# Recognition of segregation and condensation protein B by a helical minibinder

Segregation and condensation protein B is a subunit of the bacterial condensin complex, which helps organize chromosomes. The site studied here was a largely hydrophobic surface formed by helices and their adjoining loops, with charged residues around its border.

Target sequence: MEDKEKISVLEALLFLSGELLSISAIKDVIELPEPEIKRLMEELMAEYKNRNTGLLIVEIANGYQMVTNPQYADWVKKFRSIHISSKLSVPALETLAIMAYKQPIIRAEIEQLRGVNSDSAIRTLLERRLIKIMGRKEVPGRPFLYGTTREFLQYFGLKDLTELPTLKELIREEAA

Starting binder, 75 residues: RRRYRLRFLFLLLLSFLNGNDFDTDTDTDTEIDSEIIEILILMYFLYKVANGDASNREEPRAQAIDSVQAFLRAI

Structure prediction before any mutation:
Amino acid sequence: MEDKEKISVLEALLFLSGELLSISAIKDVIELPEPEIKRLMEELMAEYKNRNTGLLIVEIANGYQMVTNPQYADWVKKFRSIHISSKLSVPALETLAIMAYKQPIIRAEIEQLRGVNSDSAIRTLLERRLIKIMGRKEVPGRPFLYGTTREFLQYFGLKDLTELPTLKELIREEAA
Amino acid sequence: RRRYRLRFLFLLLLSFLNGNDFDTDTDTDTEIDSEIIEILILMYFLYKVANGDASNREEPRAQAIDSVQAFLRAI
């Protein structure tokens, strides 16, 4: 298969996926070495960037995703506010921030920080696939441990968790 | 001792950043530990990305840190 055809197949898979397309998923369909997949994806990403139209391809969460061009984010936001509410409520954002920072974490620990019941917030975040059950804590009751998902990284446009802001960045100075 | 819930602090932060005057008692002896500050920064970052323009990804991290610092100095 020629490179142009391989790139066209990757483009079709990105569109069909509608979400993060991991290198693993690509390898299951196209029997290519990972370095070749990365090379072809870089070429495809450059083609979309040069077109400067409604869509881009970005690298997120150790995979690739076809996304809307940020130049048109206000239009996309307006469309979502009219037709599909994708906004997280303040309680959901609060719970998500606690989980992202302190994962793996149990519900009781979240509720200790929030001061209120978190069942509804946790349910919302699970339904949106922004958090997952990572296992159970070995204490009486064996409560679920929660953490963030790949979809969390995708929703917030992060390559990995190291892109989250930390308190250390507040105190990071030009000490050097 | 009065303890502010994280959600209340976040709503105050949003009000502060919108330029609203809030009549706070400067004699409040409220302590906000570093754990709460870290969560507040992350919460604001997540809020900005979820409700903001994706083209500003580099800015949301620095913006979140600077915004929370300014807020903490004001209270």

Nothing was tested in an assay; all structures and effects on binding were predicted by a model.

In the starting complex, binder helix 2 lay across the site, between the target stretch from L93 to K102 and the one from F152 to L170. Helix 1 met target V90, E94 and I98 on one flank, while helix 3 followed the target from G157 to L170 on the other. Each variant was built on the best design so far and compared with it.

## The middle of helix 2

The combination S34E, L42D and L46M was assessed first, and the predicted verdict was a large loss. Binder L42 had rested against target A97, Y101, L164 and P165, and binder L46 against target L96, A97, F152 and F156, whereas S34 only grazed target L167. The mutant could not be placed reliably on the target. Burying an aspartate among nonpolar groups was a plausible cause, although the three mutations could not be judged separately. The starting design was retained.

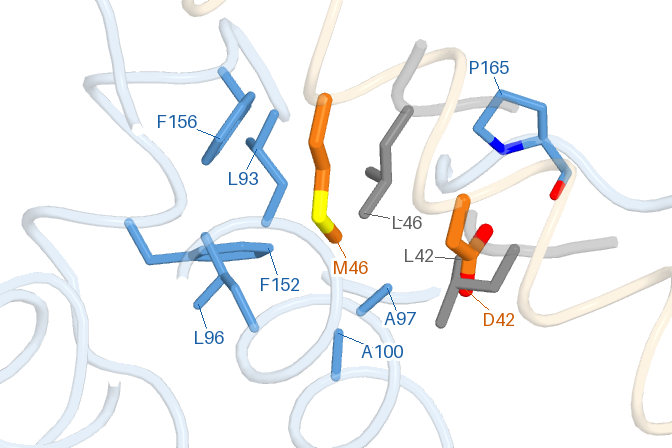
L46M and L42D among target L93, L96, A97, A100, F152, F156 and P165, with old side chains gray, new ones orange and target residues blue. The close-ups each come from a single predicted structure, whose polar contacts are dashed; the text counts only contacts that most of the models share.

Variant L46E behaved in the model as a severely compromised binder and was discarded. The leucine's packing against target L96, A97, F152 and F156 gave way to no dependable binding arrangement at all. A carboxylate entering this pocket would have to shed its water with no opposite charge to compensate, which probably explained the loss.

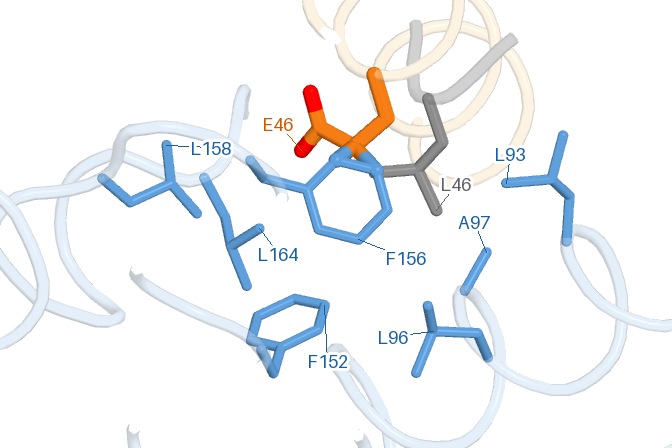
L46E with target L93, L96, A97, F152, F156, L158 and L164.

The M43L variant was expected to bind more strongly than the starting design, and it became the best design so far. Methionine had touched target L93, E94 and A97; leucine kept L93 and E94. Elsewhere, binder R7 gained packing against target E94, and binder I37 against target L167. Leucine is less flexible than methionine and may have filled the space at a lower entropic cost, even without reaching A97.

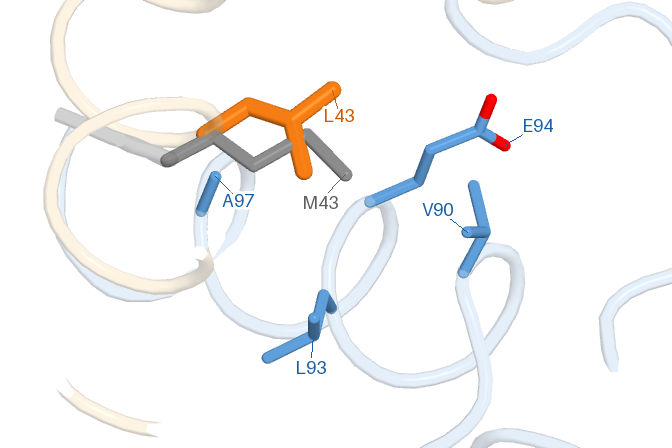
M43L beside target V90, L93, E94 and A97.

Under the L46I variant, interaction with the target was predicted to be disfavored, so leucine stayed. Isoleucine preserved the contacts with target L96, A97 and F156 and added L93, but lost F152. New contacts from binder I39 and L43 to target A97, and a backbone hydrogen bond between binder R7 and target E94, did not make up the difference. The pocket apparently selected for shape as well as hydrophobicity, since isoleucine differs from leucine only in branching nearer the backbone.

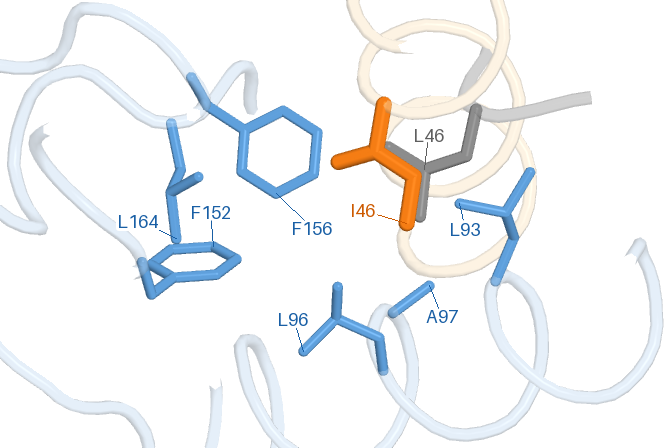
L46I among target L93, L96, A97, F152, F156 and L164.

Once F45Y was introduced, the modelled binder became neither tighter nor weaker, and the mutation was not kept. Tyrosine lay against target L158, L164 and P165 just as phenylalanine had. The ring seemed to do the work, with no evident role for the added hydroxyl.

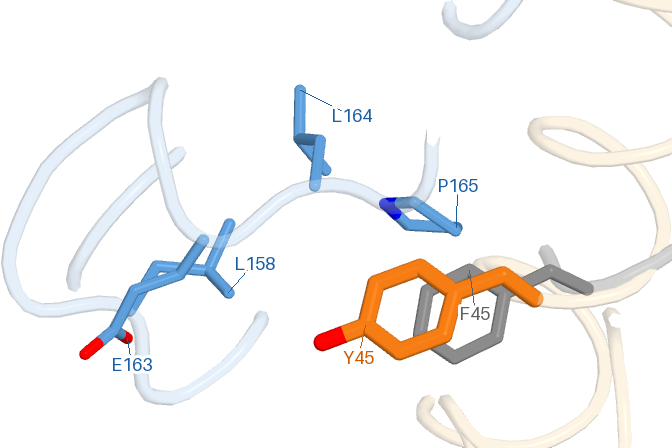
F45Y against target L158, E163, L164 and P165.

L46E was assessed again, now in the design carrying L43, and the computed verdict was a large loss. Replacing the leucine that reached target F152 and F156 once more left no trustworthy complex. The improvement one helical turn away evidently could not offset a charge here, and L46 remained.

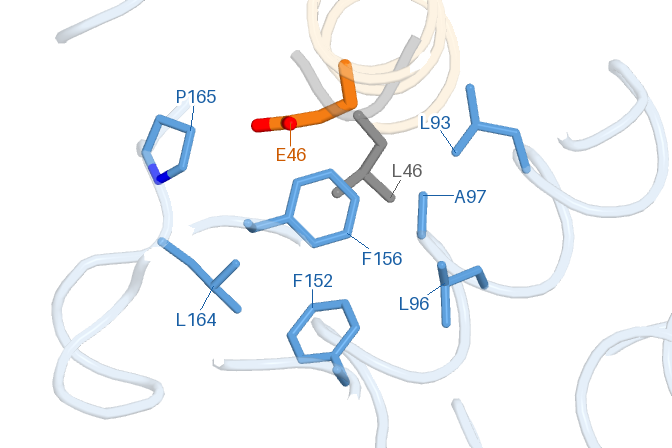
L46E with target L93, L96, A97, F152, F156, L164 and P165.

## The flanking helices and their neighbors on helix 2

Variant L72F behaved in the prediction as the equal of the best design so far and was not adopted. On binder helix 3, L72 had only brushed target L170, and phenylalanine made no lasting contact. The hydrogen bond from binder E38 to target Y101 also disappeared, at no apparent cost. Extra hydrophobic bulk at this edge seemed to have nothing to engage.

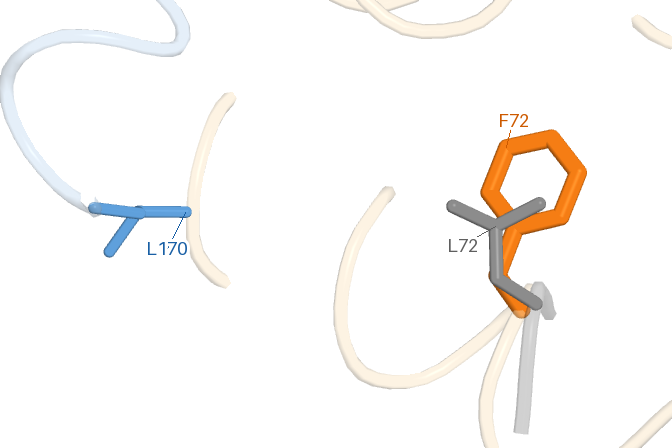
L72F near target L170.

The L6E variant was expected to bind far more weakly than the best design so far, and it was set aside. On binder helix 1, L6 had leaned on target E94 and I98; with glutamate, the model found no convincing placement for the binder. The mutation probably both removed nonpolar packing and brought a negative charge up against target E94.

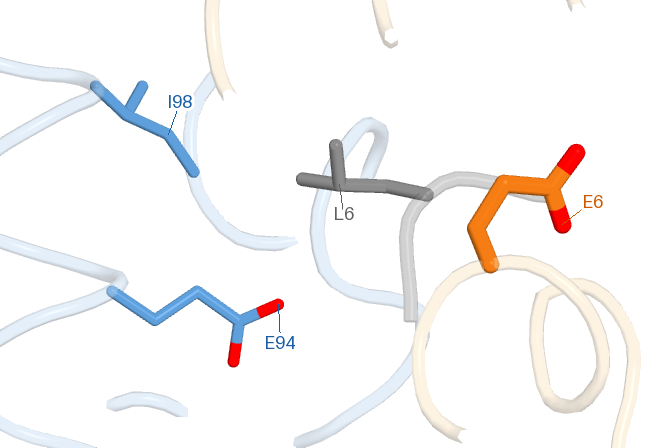
L6E beside target E94 and I98.

Under the L43A variant, back on helix 2, binding was computed to be disfavored. Leucine had covered target L93 and E94, whereas alanine scarcely reached A97. Binder R5, L6 and R7 found new contacts with target R114, L113 and V116, respectively, without rescuing the design. Position 43 appeared to need a substantial nonpolar side chain, and leucine, the best of the three compared, was kept.

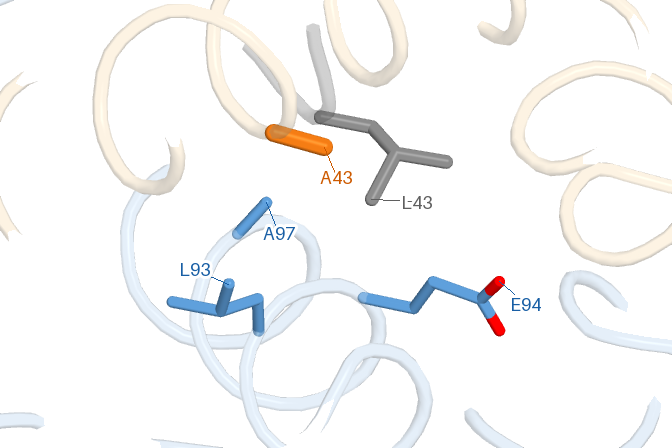
L43A with target L93, E94 and A97.

Once R7G, E38A and L72P were introduced together, the design became a weaker binder in the model, and none was carried forward. Binder R7 had packed against target V90, P91 and E94 and formed a salt bridge with E94, which glycine hardly touched. Alanine at 38 still met target Y101 but gave up the hydrogen bond to it and all contact with target L167. Proline at 72 made no stable contact and may have disturbed its helix. The binder also shifted, and its I37 and R61 lost contacts, so the cost could not be assigned to any single mutation.

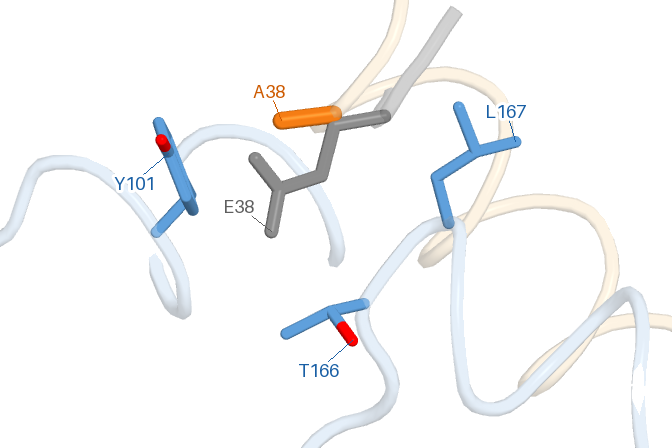
E38A near target Y101, T166 and L167.

I41L was assessed next, and the predicted verdict was a gain, making this the best design so far. On helix 2, isoleucine had contacted target P165 and L170. Leucine kept both and added T166, while binder V68 came to rest against target L170. Moving the branch farther from the backbone probably let the side chain fit this stretch more closely.

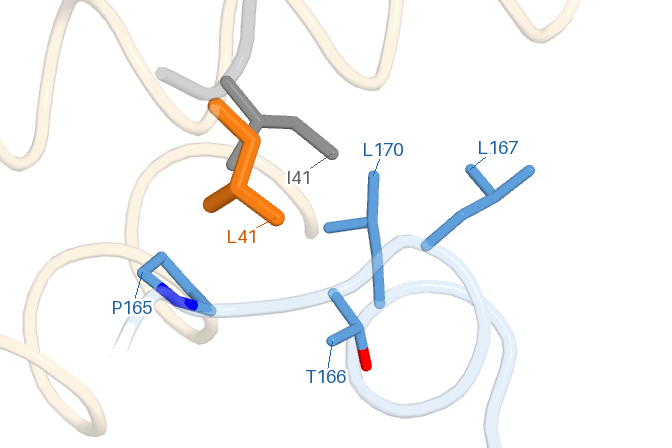
I41L against target P165, T166, L167 and L170.

Variant L17A behaved as an equivalent binder in the model and was not retained. Neither leucine nor alanine at this helix 1 position made sustained contact with the target, consistent with the unchanged outcome.

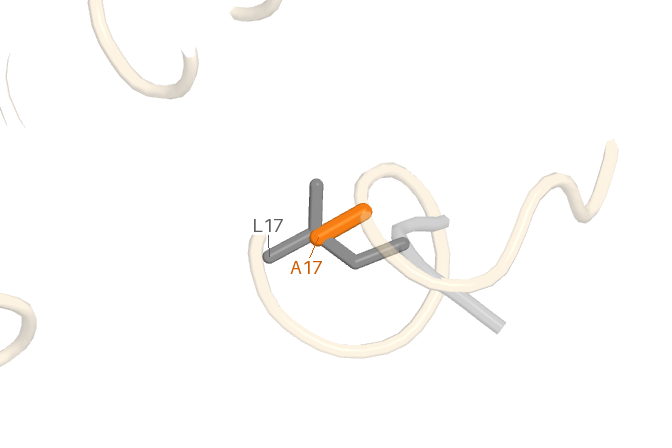
L17A, with no target residue close enough to be drawn.

The variant combining R7S, F16V and Q69R was expected to bind on par with the best design so far, which stayed in place. Serine surrendered the packing and salt bridge of binder R7 and only skimmed target E94, while position 16 remained out of contact. Binder Q69 had packed against target L170 and hydrogen-bonded to its backbone; arginine did the same and also reached the backbone of target E169 and R172. The changes could have been individually minor, or they could have cancelled.

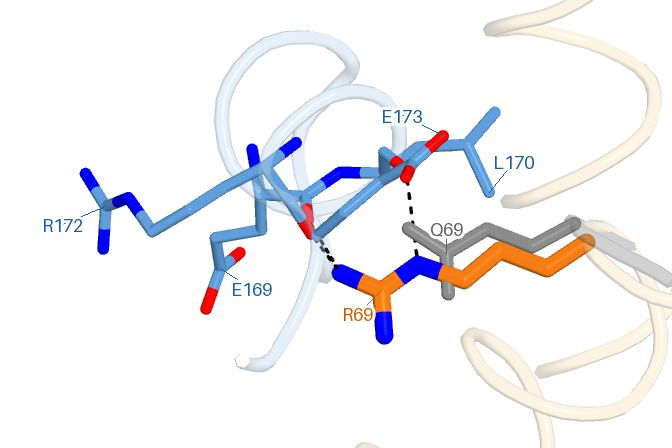
Q69R with target E169, L170, R172 and E173.

Under Q69R alone, interaction with the target was predicted to be essentially unaffected, and glutamine was kept. Arginine maintained the contacts with target L170 and added a hydrogen bond to the backbone of E169. Binder D53 gained a salt bridge with target K77, while binder E35 lost its packing against target Y101. Because Q69R brought no clear benefit by itself, it had probably not masked a serious cost of R7S and F16V.

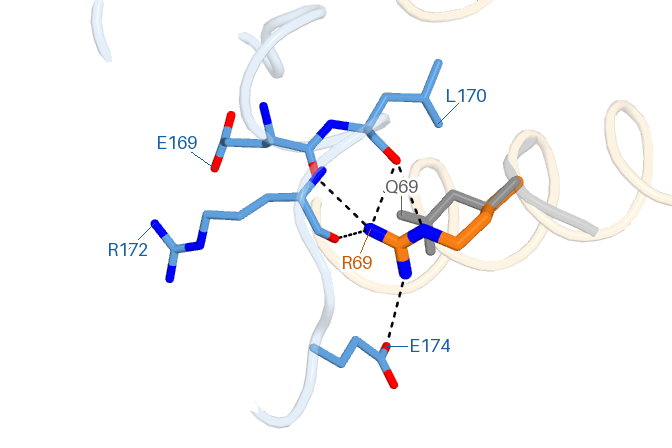
Q69R with target E169, L170, R172 and E174.

## Along helix 2 and into helix 3

Once S34E, L42I and A50Q were introduced, the design became a tighter binder in the prediction and took over as the best design so far. Binder E34 packed against target L167, which serine had only grazed. I42 held on to target A97, Y101 and L164 but lost P165. Binder A50 had lain at the fringe of target L93, Y155 and F156; glutamine reached K87 and L88 and hydrogen-bonded to Y155 and the L88 backbone.

Elsewhere, binder I39 and R61 gained contacts, while E38 lost its hydrogen bond to target Y101 and binder V68 parted from target L170. The reach of Q50 was an attractive explanation for the gain, but no variant isolated it. The result also suggested that S34E had not caused the earlier loss with L42D and L46M.

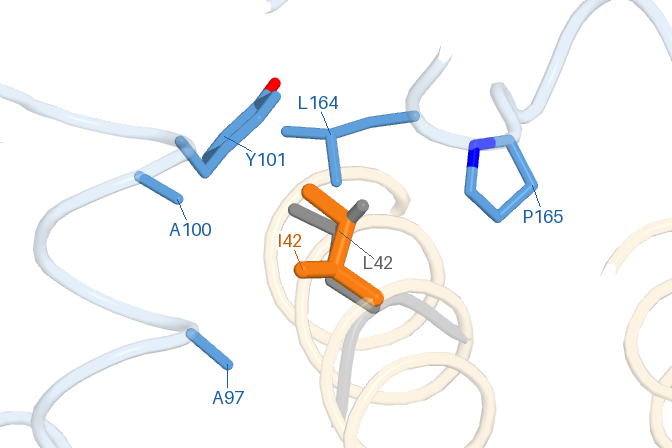
L42I among target A97, A100, Y101, L164 and P165.

E34P, I37V and R57P were assessed together, and the computed verdict was neutral, so they were not adopted. Contact with target L167 faded at binder position 34 but firmed at 37. On helix 3, proline kept the packing of R57 against target L158 but lost its salt bridge with E163 and its hydrogen bond to the G157 backbone. Those polar links were either dispensable or offset by other changes, which included new packing of binder E38 against target T166.

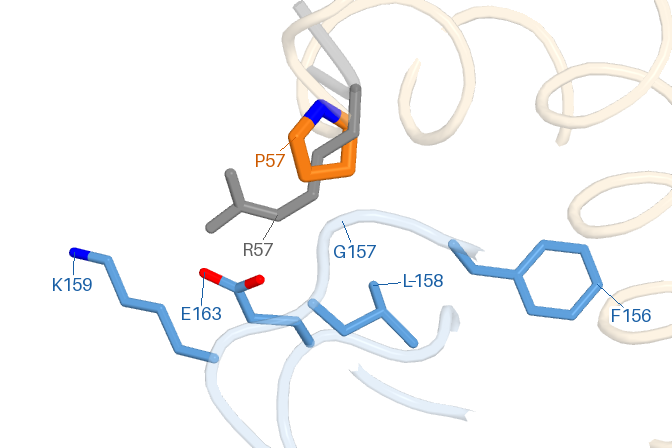
R57P beside target F156, G157, L158, K159 and E163.

Variant L46K behaved in the model as a severely compromised binder and was rejected. With lysine replacing the leucine that had nestled among target L96, A97, F152 and F156, no reliable complex emerged. The pocket seemed to accept a positive charge no more readily than a negative one.

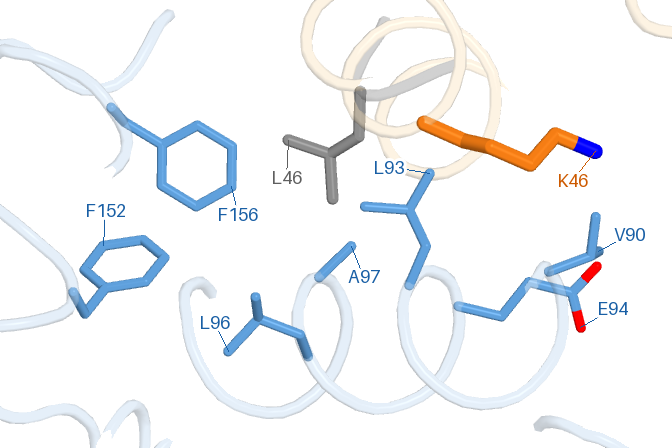
L46K among target V90, L93, E94, L96, A97, F152 and F156.

## The interface as a whole

The best design overall carried S34E, I41L, L42I, M43L and A50Q. It was predicted to be a far better binder than the starting design, and its interface was modelled with confidence.

Final sequence: RRRYRLRFLFLLLLSFLNGNDFDTDTDTDTEIDEEIIEILLILYFLYKVQNGDASNREEPRAQAIDSVQAFLRAI

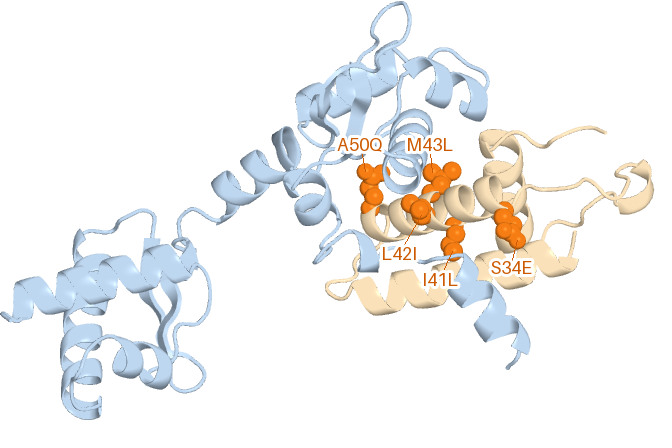
The whole final complex, with the target pale blue, the binder pale orange and side chains that differ from the start shown as orange spheres.

The predictions favored a binder whose central helix presented a closely fitted nonpolar face. Leucine was preferred at binder position 46, in the pocket lined by target L96, A97, F152 and F156; at 43, against target L93 and E94; and at 41, against target P165, T166 and L170. Leucine or isoleucine served at 42, and either phenylalanine or tyrosine at 45. On helix 1, leucine at 6 suited the surface beside target I98 far better than glutamate did.

Toward the ends of the central face, the predictions favored E34 and Q50, though only as a set with I42. Changes at binder positions 17, 69 and 72 offered no predicted gain, and extra peripheral hydrogen bonds did not by themselves mark a better design. The changes to avoid were a charge of either sign at 46, an acidic residue at 6 and probably at 42, a side chain as small as alanine at 43, and isoleucine in place of leucine at 41 or 46.